A binder for this site on a ketosteroid isomerase-like protein from Bacillales faces a mixed chemical problem. An exposed strand offers backbone hydrogen bonds, aromatic and aliphatic side chains lie beside it, and charged and polar groups border both. The binder has to cover the nonpolar surface without leaving the polar groups buried and unpaired. All structures and binding effects here are computed estimates, which only experiments could confirm.

Target sequence: MTNFETLSQYIDATNSHLFTNVQSFIHDNAVFLFQEKCYKGIQEIRDYFDNTWSLIKDEDYRIDNIQWLSILDESALCIYNYHWSGFYKGEKVSGSGKATNAFLKTDGCWKIIHEHLTPLN

Starting nanobody (VHH): QVQLVESGGGLVQAGGSLRLSCTASGRTSSIKSMAWFRQAPGKERDRVSAIVFKLYLQWYHDSVKGRFTISRDNAKNTVYLQMNSLKPEDTAVYYCAAAKDDSLAREEDVDYWGQGTQVTVSS

The two are predicted to dock like this:
């Protein structure tokens, strides 16, 4: 599976709103950054996803403008724009921003080692 | 305890743009959401757009979706409303509102109001 396919499948998995579907794309030692909060390791990252889905119902998450800044045999780095929508307290809400993902190839599988989300507007 | 000051209103031709600003001062750390409302003469005050600081959630009234953009400058305690493709029906007094909770600043949940800034869109 290519790094492009891995990113696409990771995004699709987040739209299932089930961390068991997302977990296989995330390196055990991954670090996620969002709004000055740092989530280190699989359990903190699970908590971040589960909390977000508990607040935002029917979240739809999409990406575009993907730029691969580096692609090596066992590591890759990309940036992209993200766009999400969903429901919060019964009202339709949305957000967007820029994301950075770093990947490591572990046992023949690409896994996210880092994600940084920077909200826009 | 919290004061909201709007600026940026004025007269503009249909199809034009304006950018409204709302700067919060005082005990601003208590604010968790902000919004823009508008009131045309003889009409009820309607919520135009809102932002909840947590998760940077944005809400837009259907009549402005795609034309207006709410944004926040956290360092300046300022929220903006970029208004593009303005229509005569956008003519109103625009009010900044702030709430101490993350309720999308619905009118019943607003804790602080600004004095308003007039926006007039000529045909």
């Amino acid at each position: 599976m290519t790094n492009f396919e891995t990113l696409s499948q990771y995004i699709d998995a987040t739209n299932s709103h089930l961390f068991t579907n997302v977990q296989s794309f995330i390196h055990d030692n991954a670090v996620f950054l969002f709004q000055e909060k740092c989530y280190k390791g699989i359990q903190e990252i699970r908590d971040y996803f589960d909390n977000t889905w508990s607040l935002i119902k029917d979240e739809d998450y999409r990406i575009d403008n993907i730029q691969w800044l580096s692609i090596l045999d066992e590591s890759a780095l990309c940036i992209y724009n993200y766009h999400w929508s969903g429901f919060y307290k019964g009202e339709k809400v949305s957000g967007s921003g820029k994301a950075t993902n770093a990947f490591l190839k572990t046992d023949g599988c690409w896994k996210i080692i880092h994600e940084h989300l920077t909200p826009l507007n | 305890q919290v004061q909201l000051v709007e600026s940026g209103g004025g007269l503009v031709q249909a199809g034009g743009s304006l950018r409204l600003s709302c700067t919060a001062s005082g005990r601003t750390s208590s604010i968790k959401s902000m919004a823009w409302f508008r009131q045309a003469p003889g009409k009820e005050r309607d919520r135009v757009s809102a932002i909840v600081f947590k998760l940077y959630l944005q809400w837009y009234h259907d009549s402005v979706k795609g034309r207006f953009t709410i944004s926040r400058d956290n360092a300046k305690n300022t929220v903006y409303l970029q208004m593009n493709s303005l229509k005569p029906e956008d003519t109103a007094v625009y009010y900044c509102a702030a709430a101490k909770d993350d309720s999308l600043a619905r009118e019943e949940d607003v804790d602080y109001w600004g004095q308003g800034t007039q926006v007039t869109v000529s045909s």

Residues are numbered sequentially along each chain, not by an antibody scheme. The starting binder meets the target through CDR2, CDR3 and a few framework residues. Each mutant is built on the best design so far, called the template, and ranked against it by predicted binding.

## Mutant 1: Y56Q

Q: The binder's Y56, in CDR2, rests on target P119. What happens when Y56Q exchanges its ring for a flexible amide?

A: The mutant ranks lower and is set aside. Q56 still touches target P119. Elsewhere, binder L57, D102 and R106 gain contacts with target V93, K89 and E91, respectively, while binder T69 leaves target N121. These shifts do not clearly explain the drop.

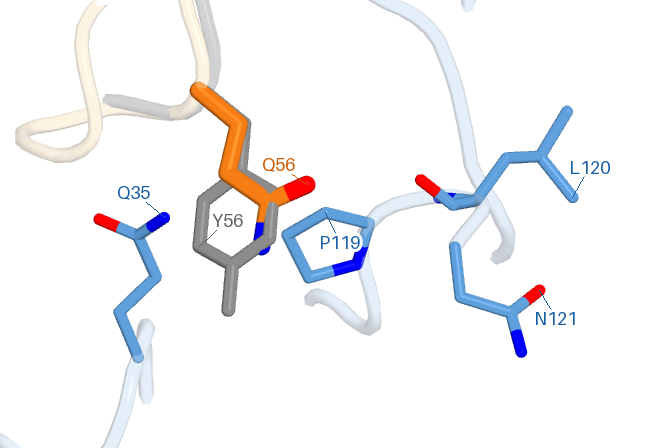
Y56Q near target Q35, P119 and N121, with the old side chain gray, the new one orange and target residues blue. These views use one predicted model apiece and draw its polar contacts as dashes; the text counts only contacts that most of the models share.

## Mutant 2: Q58W

Q: Binder Q58, in CDR2, pairs backbone to backbone with target S94. How does Q58W, which adds a large indole, compare?

A: It ranks about the same, so the template stays. W58 keeps the hydrogen bond and spreads over target S94, G95, S96 and N121, while the binder's framework residues T69 and S71 lose contact with target N121. The new packing may simply offset what is lost, and the backbone bond needs no particular side chain.

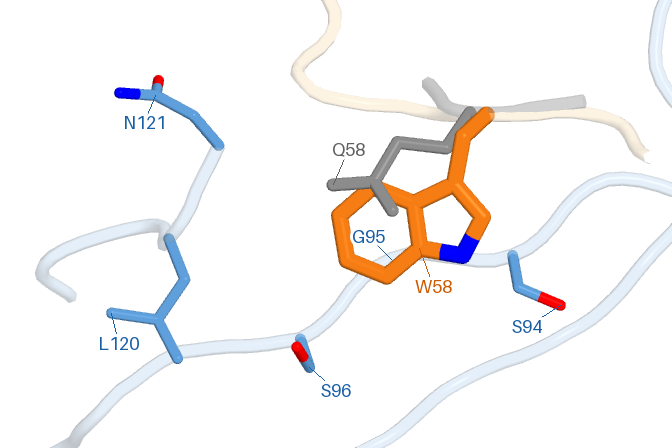
Q58W beside target S94, G95, S96 and N121.

## Mutant 3: V52I

Q: In CDR2, binder V52 only grazes target Y88. What does the extra methylene of V52I do?

A: It sends the mutant far lower in rank, and valine is kept. I52 now presses on target Y88, but binder L104 loses its contact with that ring. A plausible reading is that space around Y88 is tight, so enlarging one neighbor displaces another.

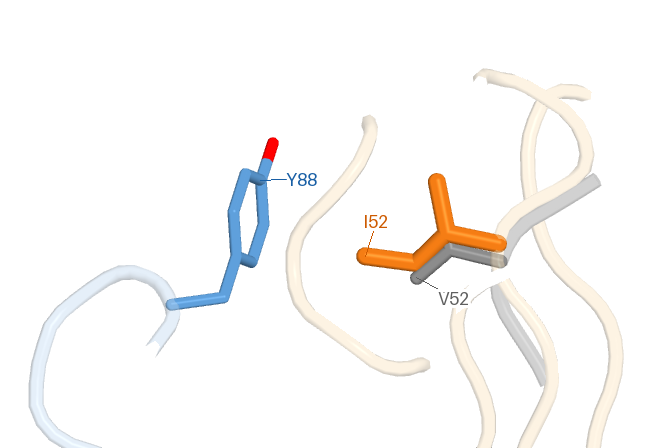
V52I next to target Y88.

## Mutant 4: L55V

Q: The binder's L55, in CDR2, lies against target F34, L55 and I56, and its backbone hydrogen-bonds to target Q35. How does the shorter side chain of L55V fare?

A: This mutant ranks far lower and is dropped. The model cannot place it reliably, so there are no new contacts to interpret. Valine branches right next to the backbone and may lack the reach or shape this position needs, even though it is hydrophobic.

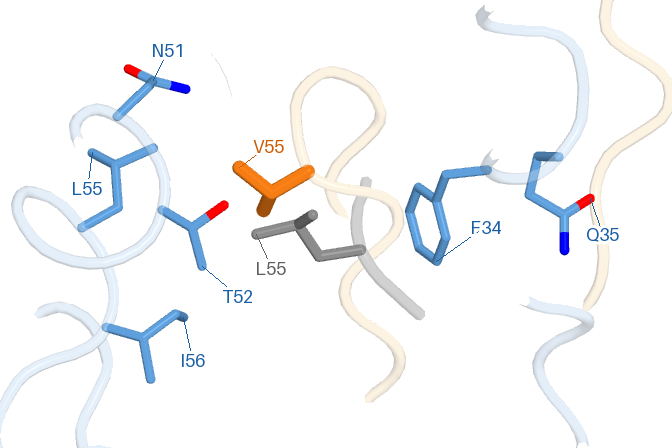
L55V with target F34, Q35, L55 and I56.

## Mutant 5: L57A

Q: Binder L57, also in CDR2, contacts target I56, W84 and Y88. What follows when L57A trims it to a methyl group?

A: The mutant ranks higher and becomes the template. A57 sits against target W84 and V93. Binder V52 and L55 now both pack against target Y88, and binder R106 hydrogen-bonds to the backbone of target K89. Removing bulk probably lets the surrounding residues settle closer to the target.

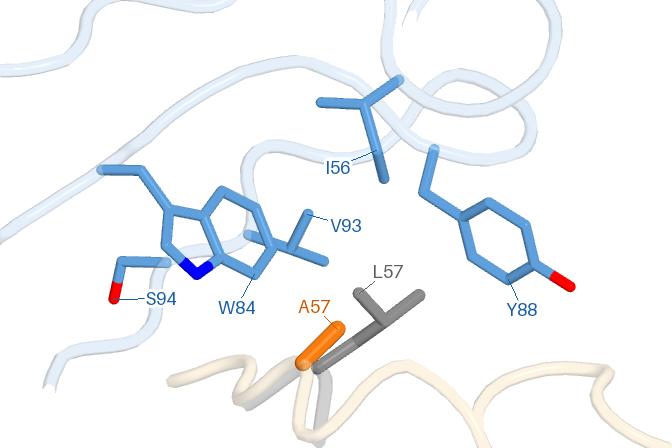
L57A among target I56, W84, Y88 and V93.

## Mutant 6: A57Y

Q: The template's A57 touches target W84 and V93. Where does A57Y rank, with a ring facing this partly aromatic surface?

A: Far lower, so alanine stays. Y57 reaches target I56, W84 and Y88, as leucine does, and binder W59 stops packing against target E91. Both larger residues rank below alanine, which suggests that bulk here keeps the rest of the interface from seating well.

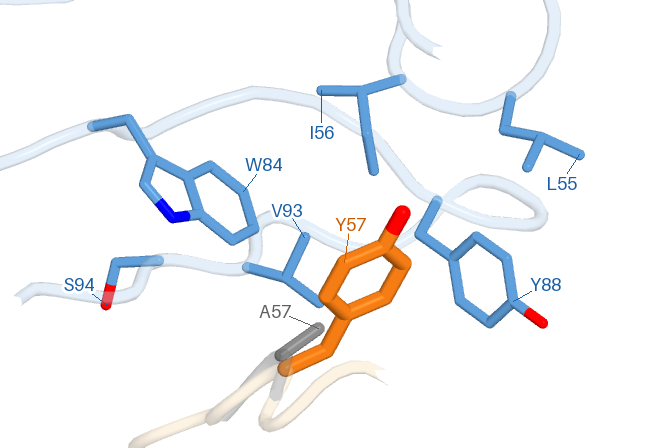
A57Y among target I56, W84, Y88 and V93.

## Mutant 7: Y56E/D102G/L104Y

Q: In this template, binder Y56 hydrogen-bonds to target Q35 and touches target P119. In CDR3, D102 hydrogen-bonds to target Y88 and forms a salt bridge with target K89, while binder L104 covers target Y88, E91 and V93. What is the effect of Y56E/D102G/L104Y?

A: The combination ranks far lower and is discarded. No dependable pose emerges. A new charge, a more flexible loop or a bulkier ring could each be responsible, and their effects cannot be separated.

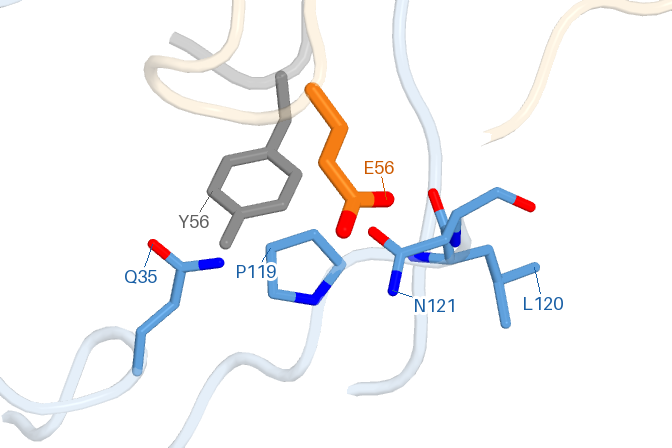
Y56E, with the mutant laid onto the template's pose, near target Q35, P119 and N121.

## Mutant 8: K54S/Y56S/Q58I

Q: Binder K54 has no consistent partner, Y56 engages target Q35 and P119, and binder Q58 bonds to the backbone of target S94. How does CDR2 respond to K54S/Y56S/Q58I?

A: The mutant ranks higher, and all three mutations join L57A in the template. S54 brushes target F34 and Q35, while binder S56 keeps the hydrogen bond to target Q35 and the contact with P119. Binder I58 retains the backbone pairing and, along with I51, packs against target N121, which binder S71 releases. The backbone of binder F53 also gains a bond to target Q35. Smaller polar residues and a compact hydrophobe may together fit this edge better, but no single mutation can be credited.

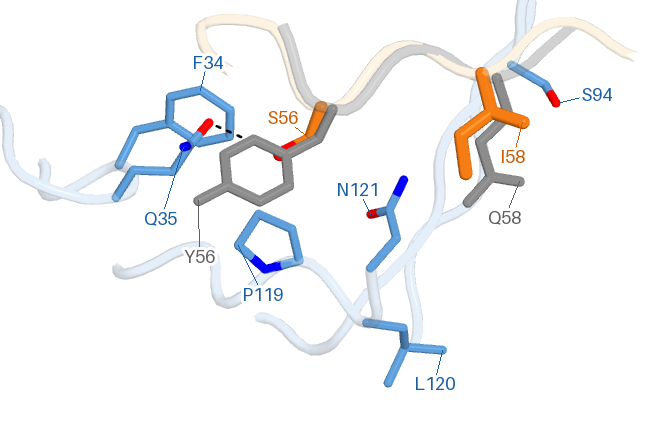
Y56S and Q58I with target Q35, S94, P119 and N121.

## Mutant 9: D102Y

Q: Binder D102 now contacts target Y88 only through a backbone hydrogen bond. Does the side-chain swap D102Y matter?

A: Yes, the mutant ranks lower, and aspartate remains. The bond to target Y88 survives and binder S56 gains one to the backbone of target N121, so the contacts do not account for the loss. The ring finds no packing partner and may be left facing water.

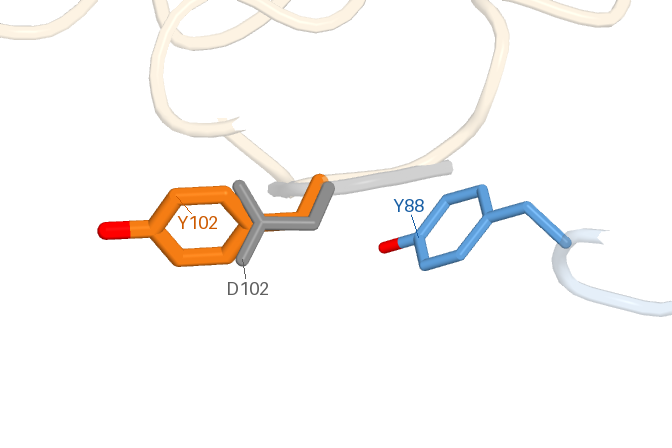
D102Y beside target Y88.

## Mutant 10: L55M

Q: The template's L55 leans on target Y88. How does the unbranched side chain of L55M compare?

A: The two rank about level, and leucine is retained. M55 touches target L55 and I56 as well as Y88, and binder S56 and I70 gain hydrogen bonds to target N121, with no clear benefit. Methionine probably supplies the nonpolar reach that valine lacks.

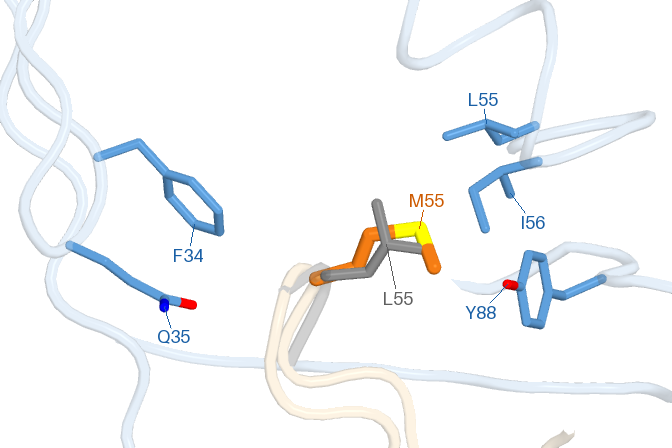
L55M near target F34, L55, I56 and Y88.

## Mutant 11: R106K

Q: Binder R106, in CDR3, packs against target E91, forms a salt bridge with it and hydrogen-bonds to the backbone of target K89. What does R106K change?

A: The rank hardly moves, and the template keeps arginine. K106 preserves only the salt bridge to target E91. This suggests that a positive charge is enough here and that arginine's other contacts add little.

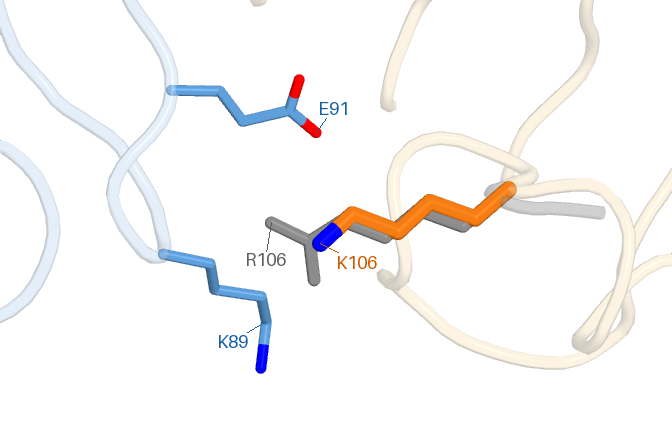
R106K with target K89 and E91.

## Mutant 12: I58L/D102E/R106K

Q: Binder I58 meets target S94 and N121, binder D102 bonds to target Y88, and binder R106 engages target K89 and E91. What do the conservative mutations I58L/D102E/R106K add up to?

A: They rank about even with the template and are not carried forward. Both backbone hydrogen bonds at positions 58 and 102 persist, as does the salt bridge. L58 adds packing on target S94, while binder I51 loses target N121. Preserving each residue's chemical class appears to preserve the main interactions.

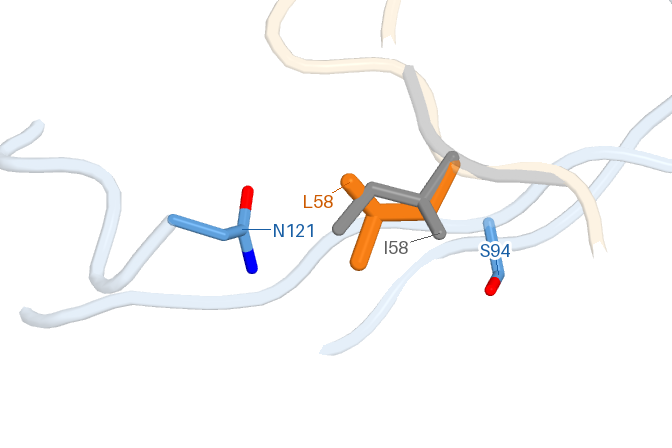
I58L alongside target S94 and N121.

## Mutant 13: S54A/L55R/D102E

Q: Binder S54 lightly contacts target F34 and Q35, while binder L55 and D102 both meet target Y88. How does S54A/L55R/D102E fare?

A: It ranks lower, leaving the template unchanged. R55 leaves target Y88 to lie on target Y48 and hydrogen-bond to target N51 and T52. Binder A54 skims target Q35, and binder E102 keeps its backbone bond. Losing leucine's nonpolar packing is a likely cause, though L55R is not tested alone.

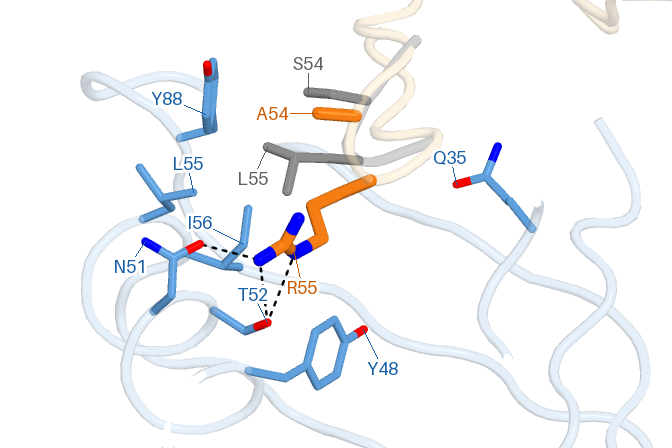
L55R and S54A with target Q35, Y48, N51, T52 and Y88.

## Mutant 14: F53N/L55V/S56Q

Q: Binder F53 and S56 hydrogen-bond to target Q35, the former through its backbone. S56 also touches target P119, and binder L55 rests on target Y88. What comes of F53N/L55V/S56Q?

A: The mutant lands far lower and is not kept. N53 holds the backbone bond and V55 contacts target L55, I56 and Y88. Binder Q56 touches target Q35 and P119 but makes no hydrogen bond. Valine at 55 and glutamine at 56 each lower the rank of the starting design, so both may contribute here, as may the loss of the phenyl ring.

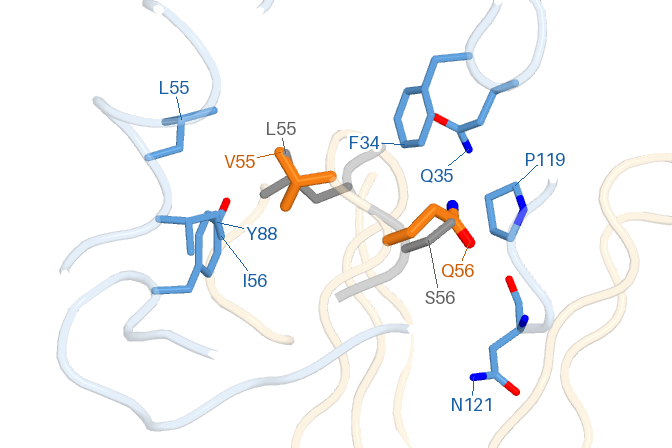
S56Q and L55V near target Q35, L55, I56, Y88 and P119.

## Mutant 15: I58V

Q: Binder I58 pairs with the backbone of target S94 and lies against target N121. What happens when I58V removes a carbon?

A: The ranking is essentially unchanged, and isoleucine stays. V58 makes the same contacts, consistent with a position that works mainly through its backbone and accepts side chains of varied size.

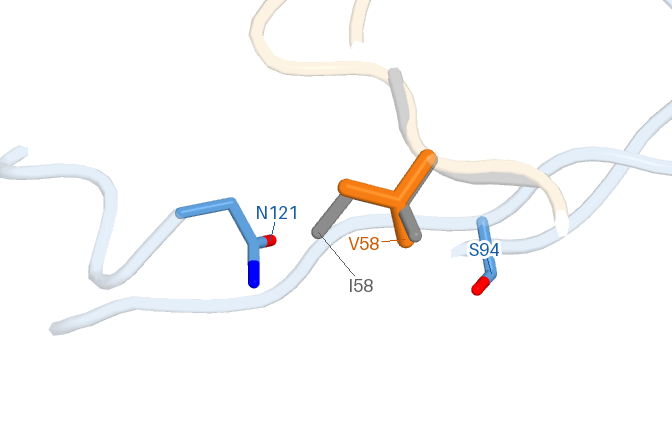
I58V alongside target S94 and N121.

## Mutant 16: D102N

Q: Binder D102 bonds through its backbone to target Y88. What is the result of D102N, which keeps the shape but removes the charge?

A: The mutant roughly ties with the template, which is retained. N102 makes the same bond, so the negative charge seems dispensable in this setting.

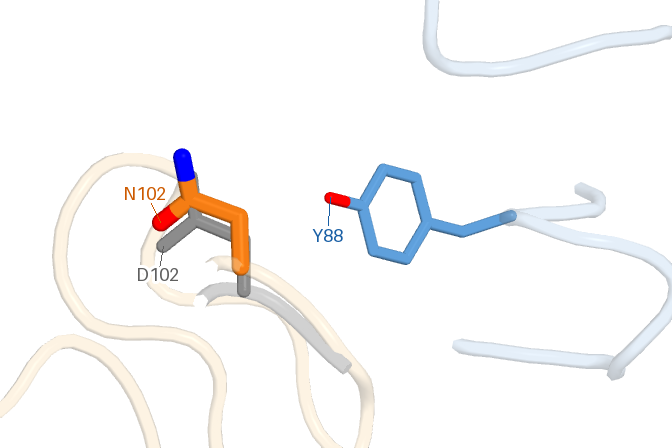
D102N beside target Y88.

## Mutant 17: D102I

Q: D102I puts a branched hydrocarbon on the same binder position, whose backbone bonds to target Y88. How does it rank?

A: It ranks lower and is left behind. The backbone bond is again intact, so the contacts alone give no explanation. Since asparagine is tolerated while tyrosine and isoleucine are disfavored, this position probably prefers a polar side chain with little hydrophobic surface.

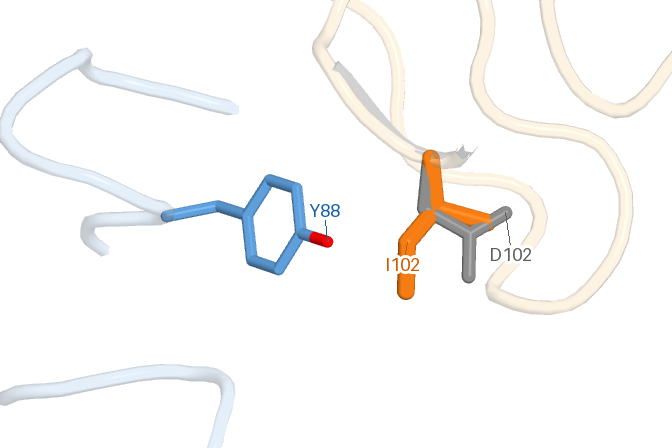
D102I beside target Y88.

## What the target favors

The best design overall is mutant 8, which carries K54S/Y56S/L57A/Q58I. It ranks far higher than the start in predicted binding, and its interface is modelled with confidence.

Final sequence: QVQLVESGGGLVQAGGSLRLSCTASGRTSSIKSMAWFRQAPGKERDRVSAIVFSLSAIWYHDSVKGRFTISRDNAKNTVYLQMNSLKPEDTAVYYCAAAKDDSLAREEDVDYWGQGTQVTVSS

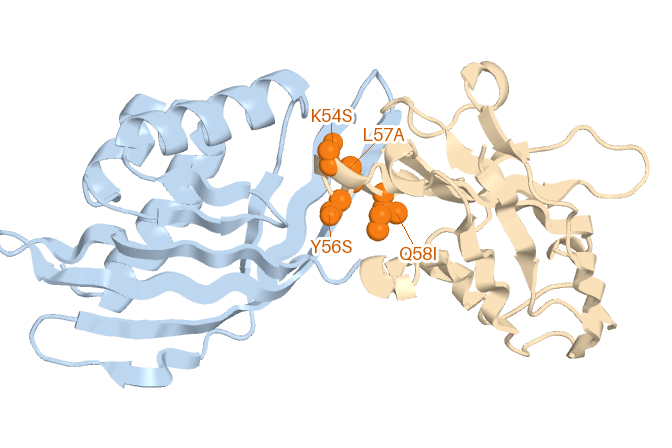
The whole final complex, with the target pale blue, the binder pale orange and side chains that differ from the start as orange spheres.

The predictions favor a close nonpolar fit around target Y88, supplied by binder V52, L55 and L104. Binder position 55 does best with the reach of leucine or methionine, and position 57 with a small alanine against target W84 and V93.

Backbone hydrogen bonds flank this core, from binder positions 53, 58 and 102 to target Q35, S94 and Y88, respectively. Position 58 accepts several hydrophobic side chains beside target N121, whereas position 102 suits aspartate or asparagine. Serines at binder positions 54 and 56 are favored as a set with I58, with S56 bonding to target Q35. Target E91 is met by binder R47, W59 and a positive residue at 106, either arginine or lysine.

The predictions argue against extra bulk at binder positions 52 and 57, valine at 55, glutamine at 56 and large hydrophobic residues at 102, and less certainly against arginine at 55. At this site they reward side chains that fit together more than they reward added contacts.